An exposed phenylalanine on a strand near the N terminus marks this site on the mRNA interferase YoeB from the Microgenomates group. Beside it lies a helical surface carrying a leucine, a tyrosine and a run of glutamates. The binder is a 118-residue nanobody. Every structure and outcome here is computed, and none rests on a binding measurement.

Target sequence: MIAKFSPQLQKELEKIYQKEKKLSDRIEKQIELFEENSKHPSLRTHKLSGNLKDMWSISVTSSMRMIYMKLDEDNALFVKIGTHDEVYEK

Starting nanobody: EVQLVESGGGLVQPGGSLRLSCAASGYPFFLLSMGWYRQAPGKGREFVAAITRRGSTEYADSVKGRFTISRDNSKNTVYLQMNSLRAEDTAVYYCAANTGRRPDFDYWGQGTQVTVSS

Folding the sequences together gives this model.
């Protein structure tokens, strides 16, 4: 899987890098793992439902997730990062 | 889409030094692997140096000990410090970036000319 990032998420990730180095290191590790094997158990990948159907979630930390949509068989567009409640808000 | 803009090229005498810069945009920089390639007139593009997301470096044998690649993630910039320059280093130098786990670089700058001549 090739990871791509929406413009808004790019800006948010760069802010996290500047302010929260430990979280940015975790994001890097999880994205690297996702690109090697998007089905790796540590990602806890699952498909979302409701207003977020056709989107997928991966774990970043025990409380933080990233949300992506599949563009095709090989490409994923990440659009959001946050806690469980934050990513399930509209 | 990753965009790369090189600067710092020019004319320098043998034994001199230059520092190339490459500013990147359009992707989270801390997630990019970066590299430098060069192409001399009438020759193919050749690898010069690379730096991973985490800062590990690799060099072509022909530049090892003379060139240093570095990155500043706070400025979204990669550098190539070139010391002890030789006529054989004359080339167009290209900045390159990789967004995935692939070994090949997918994104390229337009290049900057380095000329080493007395």
């Amino acid at each position: 899987m090739i990871a791509k990032f929406s413009p808004q998420l790019q800006k948010e990730l760069e802010k996290i890098y500047q302010k929260e180095k430990k979280l940015s290191d975790r994001i890097e590790k999880q994205i690297e793992l996702f690109e090697e094997n998007s089905k790796h158990p540590s990602l806890r990948t699952h498909k979302l439902s409701g207003n977020l159907k056709d989107m997928w979630s991966i774990s970043v930390t025990s409380s933080m997730r990233m949300i992506y949509m599949k563009l095709d068989e090989d490409n994923a567009l990440f659009v959001k990062i946050g806690t469980h409640d934050e990513v399930y808000e509209k | 889409e990753v965009q790369l803009v090189e600067s710092g090229g020019g004319l320098v005498q043998p034994g001199g030094s230059l520092r190339l810069s490459c500013a990147a945009s359009g992707y989270p920089f801390f997630l990019l692997s970066m590299g430098w390639y060069r192409q001399a007139p009438g020759k193919g593009r050749e690898f010069v140096a690379a730096i991973t997301r985490r800062g590990s470096t690799e060099y072509a044998d022909s530049v090892k000990g003379r060139f240093t690649i570095s990155r500043d993630n706070s400025k979204n910039t990669v550098y190539l410090q070139m010391n002890s320059l030789r006529a054989e280093d004359t080339a167009v130098y290209y900045c390159a970036a990789n967004t995935g786990r692939r070994p090949d670089f997918d994104y390229w700058g337009q290049g900057t000319q380095v000329t080493v001549s007395s």

Numbering runs sequentially along each chain and follows no antibody scheme. Each mutant is compared with the parent, meaning the best design so far.

The CDR1 mutant F30V+L31N is expected to be a weaker binder than the starting design. In the parent, Phe30 rests against the target's Leu13, Tyr17 and Ser24, and the binder's Leu31 against target Phe5 and Glu28. The mutant cannot be placed reliably on the target. Shrinking one hydrophobic side chain and making its neighbour polar probably sacrifices buried surface, and neither substitution is kept.

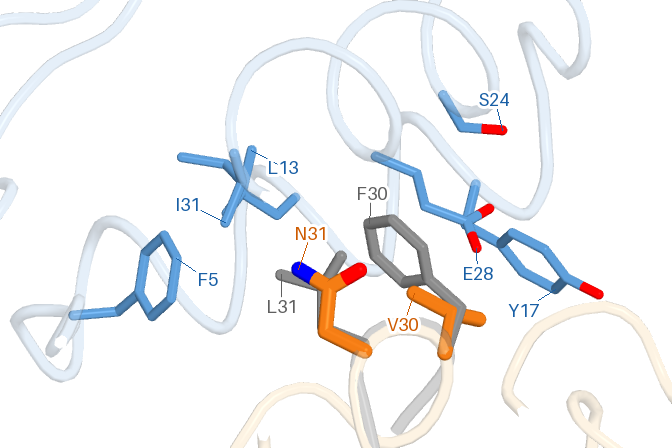
F30V+L31N laid onto the parent's pose near target Phe5, Leu13, Tyr17 and Glu28, with old side chains gray, new ones orange and target residues blue. Each close-up shows one of several predicted models, with close polar atoms joined by dashes; a bond that most other predictions lack is treated as absent in the text.

L31V+R53F is predicted to destabilize the complex, so the parent stays. Valine shortens the side chain that reaches target Phe5, while phenylalanine replaces the CDR2 arginine that lies along target Glu28 and forms a salt bridge with Glu35. No dependable pose emerges, and either lost reach or lost charge could be responsible.

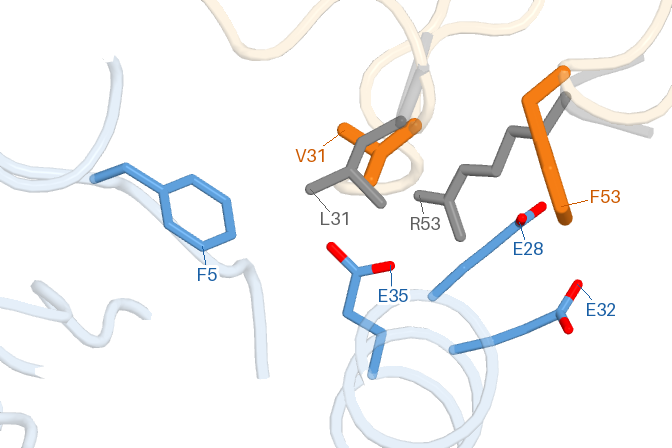
L31V+R53F superimposed on the parent's pose, with target Phe5, Glu28, Glu32 and Glu35.

Y27H, in CDR1, is expected to help and is carried forward. The binder's Tyr27 touches target Phe5 and hydrogen-bonds to the backbone of target Ala3. Histidine keeps the Phe5 contact but gives up that hydrogen bond. The smaller ring may fit more easily, though the contacts alone do not explain the gain.

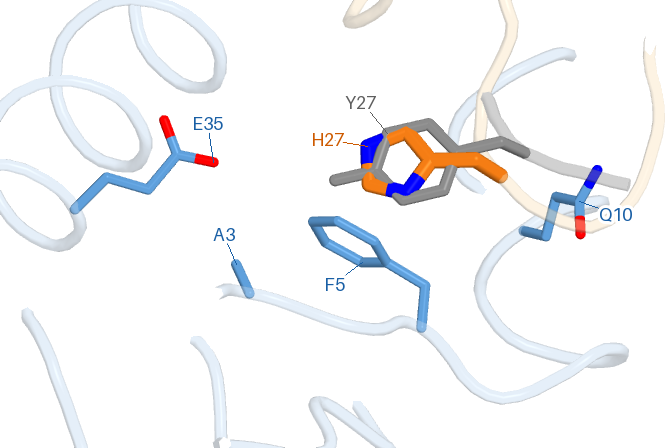
Y27H beside target Ala3, Phe5 and Gln10.

With R53T+N98R, the nanobody is expected to be a stronger binder, and both substitutions enter the parent. In CDR2, Thr53 trades the arginine's salt bridge to target Glu35 for a hydrogen bond to Glu28, against which it still sits. A short hydroxyl side chain plausibly meets that carboxylate with little loss of flexibility. Position 98 in CDR3 makes no lasting target contact before or after, but an indirect contribution cannot be excluded.

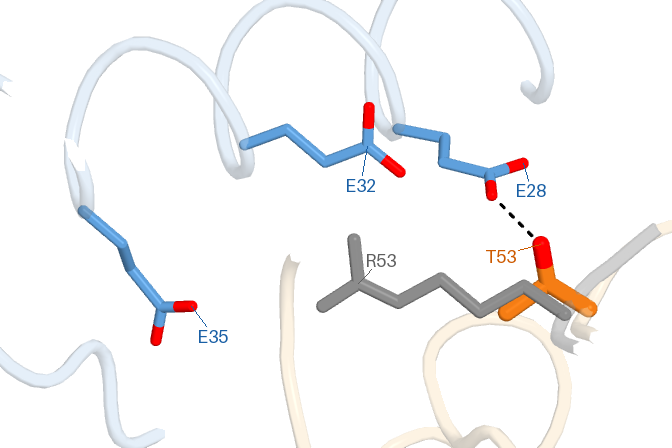
R53T with target Glu28, Glu32 and Glu35.

The CDR3 pair R101G+D106I is predicted to stabilize the complex and is adopted. The parent's Arg101 forms salt bridges with target Glu32 and Glu36, whereas Gly101 hydrogen-bonds through its backbone to target Glu35. The new Ile106 reaches target Ile2, where aspartate had no steady partner. The binder's Thr99 also settles against Glu35, while its Glu1 loses a salt bridge to target Lys4. Closer loop packing and a new hydrophobic contact seem to outweigh the lost charge pairs, though the credit cannot be divided.

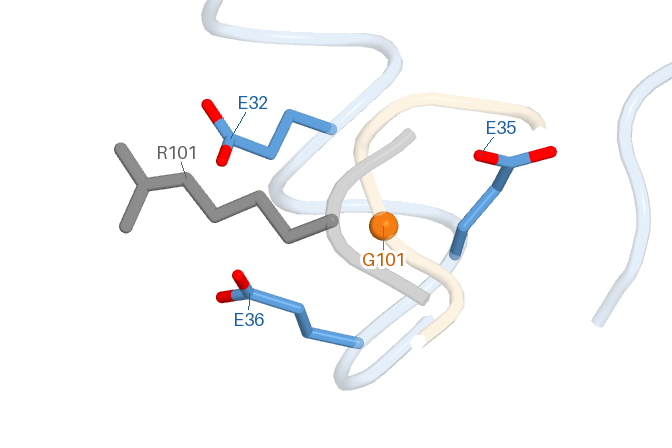
R101G with target Glu32, Glu35 and Glu36.

H27Y+G101Y is expected to hurt and is discarded. The restored Tyr27 still meets target Phe5 but lacks the backbone hydrogen bond to target Gln10 that histidine makes in this parent. In CDR3, Tyr101 leans on target Glu36 instead of bonding to Glu35, and the binder's Thr99 and Ile106 lose their packing on target Glu35 and Ile2. The bulky ring may displace the loop, and undoing the histidine probably adds to the cost.

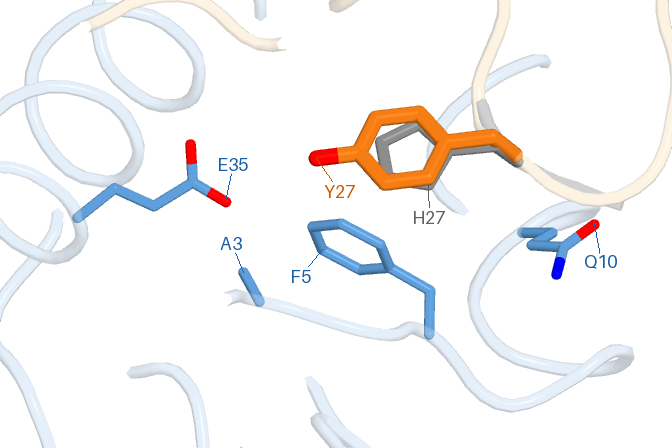
H27Y near target Ala3, Phe5 and Gln10.

G100K+G101D is expected to give a much weaker binder, leaving the parent unchanged. In CDR3, Lys100 lies against target Glu35, which the glycine only grazes, but Asp101 holds no steady contact. The bond from the Gly101 backbone to Glu35 disappears, along with the hold of binder Thr99 on that glutamate and a backbone hydrogen bond from binder Phe29 to target Glu14. An aspartate is probably repelled by this acidic helix, and replacing both glycines may restrict the loop's shape.

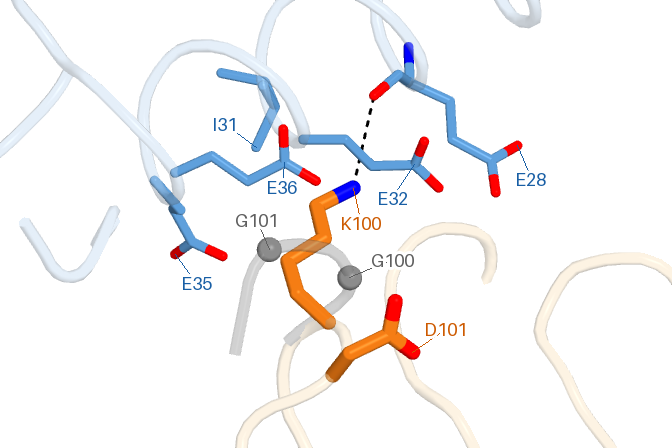
G100K+G101D facing target Glu28, Ile31, Glu32, Glu35 and Glu36.

T99L+G101R, also in CDR3, is predicted to destabilize the complex and is not retained. Leu99 gives up threonine's hydrogen bond to target Glu35 but packs against both that residue and target Ile2. The binder's Arg101 pairs with target Glu32 at the expense of the backbone bond to Glu35, and its Ile106 leaves Ile2. The salt bridge apparently does not repay what the loop loses.

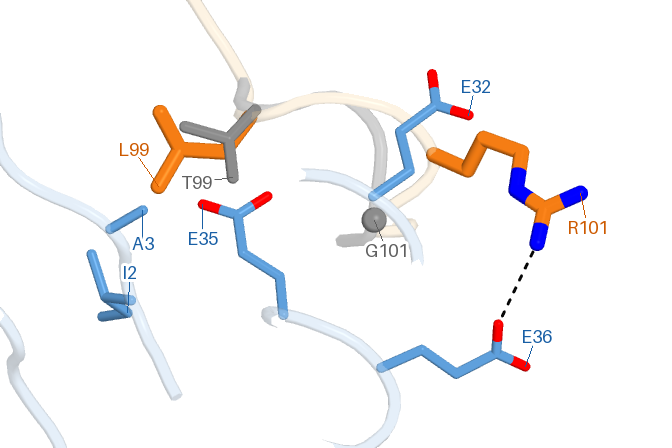
T99L+G101R near target Ile2, Glu32 and Glu35, with the parent laid onto the mutant's pose.

The prediction for T53I+T99S is a weaker binder, so both threonines stay. In CDR2, Ile53 still touches target Glu28 but has no hydroxyl to bond with it. In CDR3, Ser99 keeps the hydrogen bond to target Glu35 but loses the packing, while the binder's Arg102 gains contact there. Each substitution preserves only part of what threonine offers, and either loss could matter.

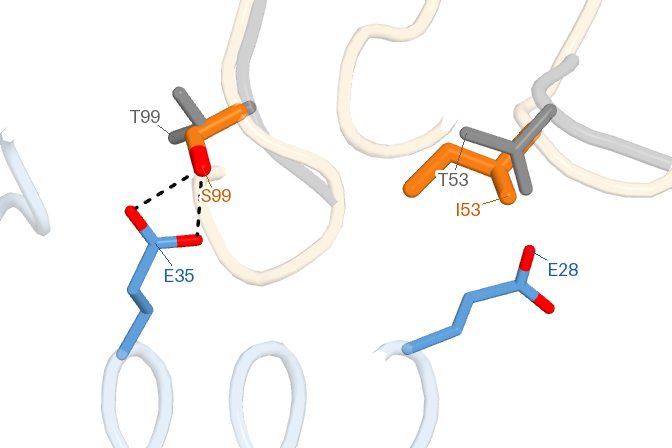
T53I+T99S with target Glu28 and Glu35.

E58N is expected to make little difference and is not carried forward. This CDR2 position has no persistent contact with the target as either glutamate or asparagine, which probably explains why removing the charge matters so little.

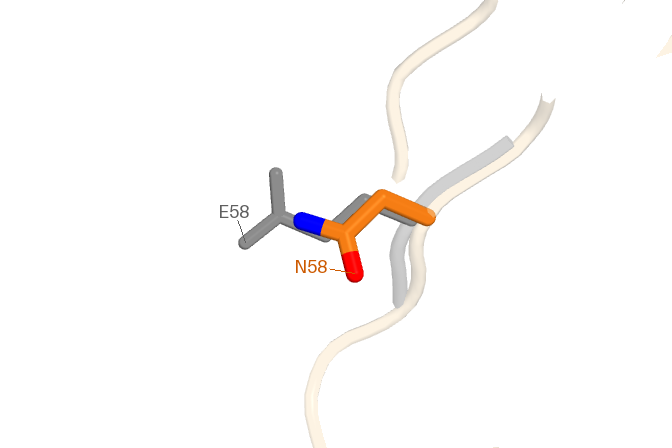
E58N, with no target residue close enough to be drawn.

On its own, F30L is predicted to destabilize the complex severely, and the parent keeps its phenylalanine. That CDR1 ring spans target Leu13, Tyr17 and Ser24, while the leucine mutant has no trustworthy placement. Together with the earlier valine mutant, this suggests that hydrophobicity alone is insufficient and that the patch needs the size or flat face of an aromatic ring.

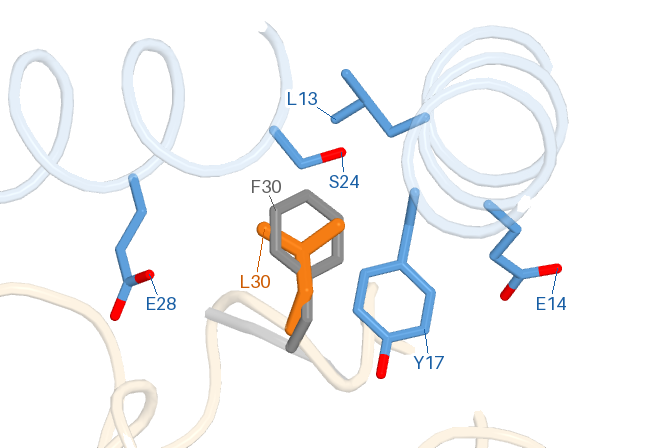
F30L among target Leu13, Glu14, Tyr17, Ser24 and Glu28.

L31P+Y107L is expected to hurt badly and is dropped. The parent's Leu31 covers target Phe5 and Glu28, whereas its Tyr107, in CDR3, only brushes target Ile2 and Lys4. How the mutant would sit is uncertain. Proline is the likelier cause, since it removes leucine's reach and constrains the CDR1 backbone, but it is not tested alone.

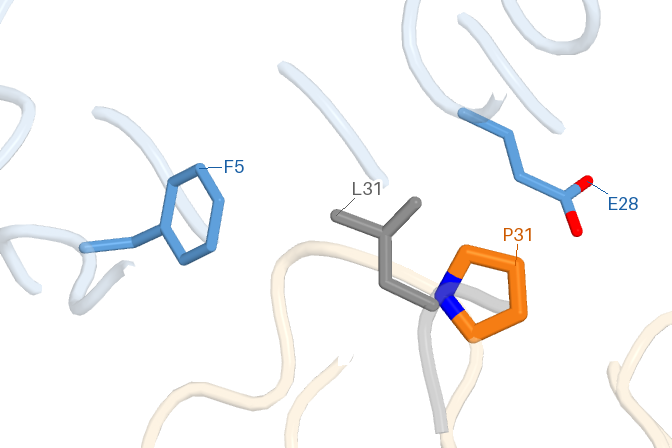
L31P overlaid on the parent's pose beside target Phe5 and Glu28.

G26S, at the start of CDR1, is expected to weaken binding, so glycine remains. Both residues make the backbone hydrogen bond to target Gln10, and the contacts therefore leave the result unexplained. The loop may prefer a backbone conformation that is easier for glycine.

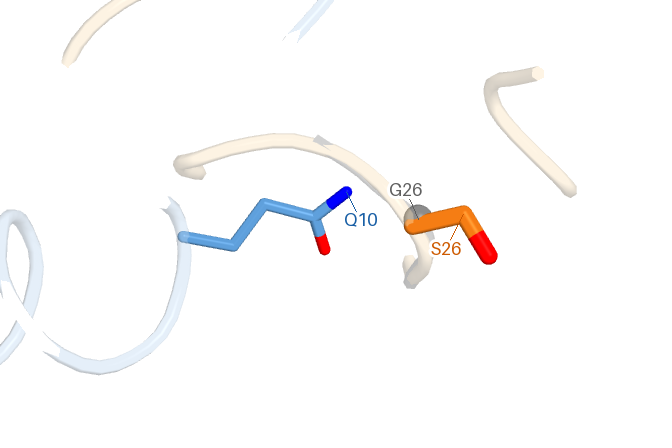
G26S next to target Gln10.

For G101Y+R102Y, the complex is predicted to be far less stable, and the parent stands. Its Gly101 bonds through the backbone to target Glu35, and its Arg102 lies at the fringe of target Met1, Ile2 and Glu35. The mutant yields no convincing binding mode. Adjacent tyrosines may crowd CDR3, and they also remove a positive charge near an acidic surface.

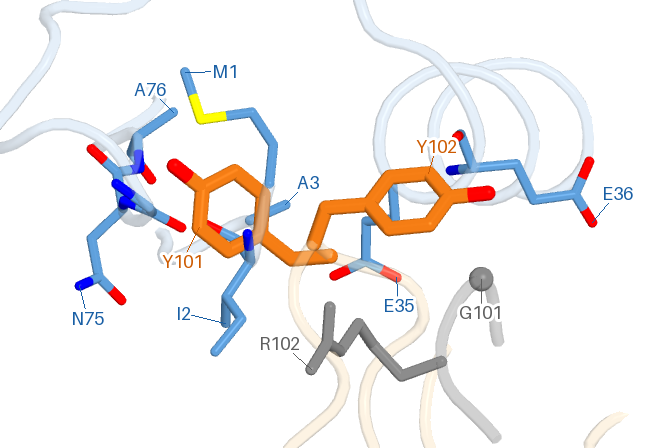
G101Y+R102Y placed on the parent's pose, near target Met1, Ile2, Ala3, Glu35 and Glu36.

T99L+F105P is expected to make a stronger binder and becomes the parent. In CDR3, Leu99 again exchanges the hydrogen bond to target Glu35 for packing that spans target Ile2 and Glu35, this time with the contacts of binder Gly101 and Ile106 intact. Elsewhere, the binder's Phe30 loses touch with target Ser24. Neither phenylalanine nor proline at binder position 105 contacts the target steadily, though proline could stiffen the loop. The contrast with T99L+G101R suggests that arginine is the liability there, but it does not show whether leucine or proline supplies the gain here.

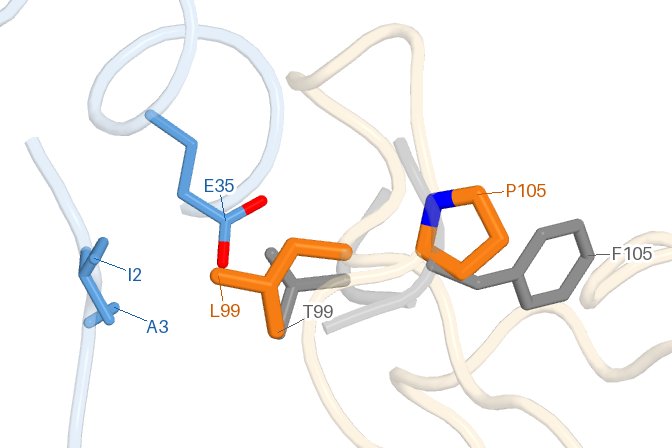
T99L+F105P with target Ile2, Ala3 and Glu35.

The CDR2 mutant T53Y+R54K is expected to hurt greatly and is set aside. In the parent, both positions engage target Glu28, Thr53 by a hydrogen bond and Arg54 by a salt bridge. The mutant's pose is too uncertain to interpret. Tyrosine may be too bulky here, and lysine may not reproduce arginine's geometry despite having the same charge.

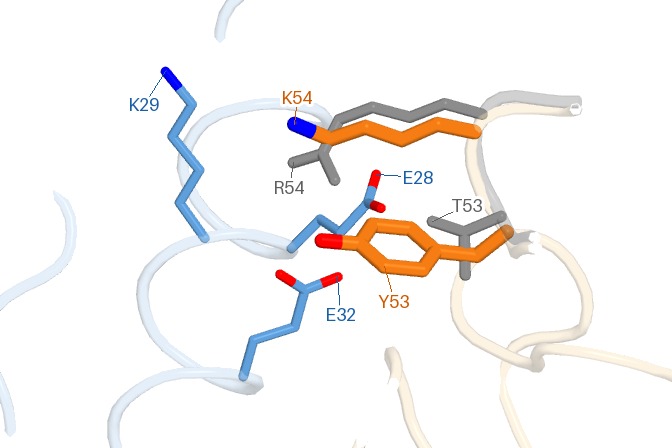
T53Y+R54K laid over the parent's pose, with target Glu28, Lys29 and Glu32.

The best design overall is Y27H+R53T+N98R+T99L+R101G+F105P+D106I. It has a confidently modelled interface and is expected to be a much stronger binder than the starting nanobody.

Final sequence: EVQLVESGGGLVQPGGSLRLSCAASGHPFFLLSMGWYRQAPGKGREFVAAITTRGSTEYADSVKGRFTISRDNSKNTVYLQMNSLRAEDTAVYYCAARLGGRPDPIYWGQGTQVTVSS

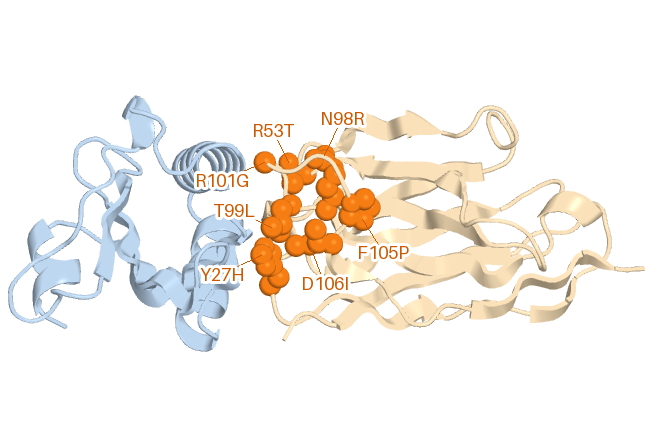
The whole final complex, with the target pale blue, the binder pale orange and the side chains that differ from the start as orange spheres.

The predictions favor a binder whose CDR1 covers the target's hydrophobic patch, with an aromatic Phe30 against target Leu13 and Tyr17, and with the binder's His27, Pro28 and Leu31 gathered around target Phe5. Backbone hydrogen bonds tie this loop to target Gln10 and Glu14, glycine is preferred to serine at binder position 26, and framework Asn73 adds a hydrogen bond to target Tyr17. Single substitutions support the choices at positions 26, 27 and 30, while the other preferences come from paired changes and are less certain.

Along the target's acidic helix, the predictions favor close fit over simply adding positive charge. Target Glu28 is best served by a small hydroxyl side chain at binder position 53 with arginine at 54. Target Glu35 suits a glycine backbone at binder position 101, and target Ile2 suits aliphatic side chains at binder positions 99 and 106. The changes to avoid, on these predictions, are smaller aliphatic residues at 30, shorter or polar residues or proline at 31, hydrophobic or aromatic replacements at 53, and bulky or charged side chains at 101.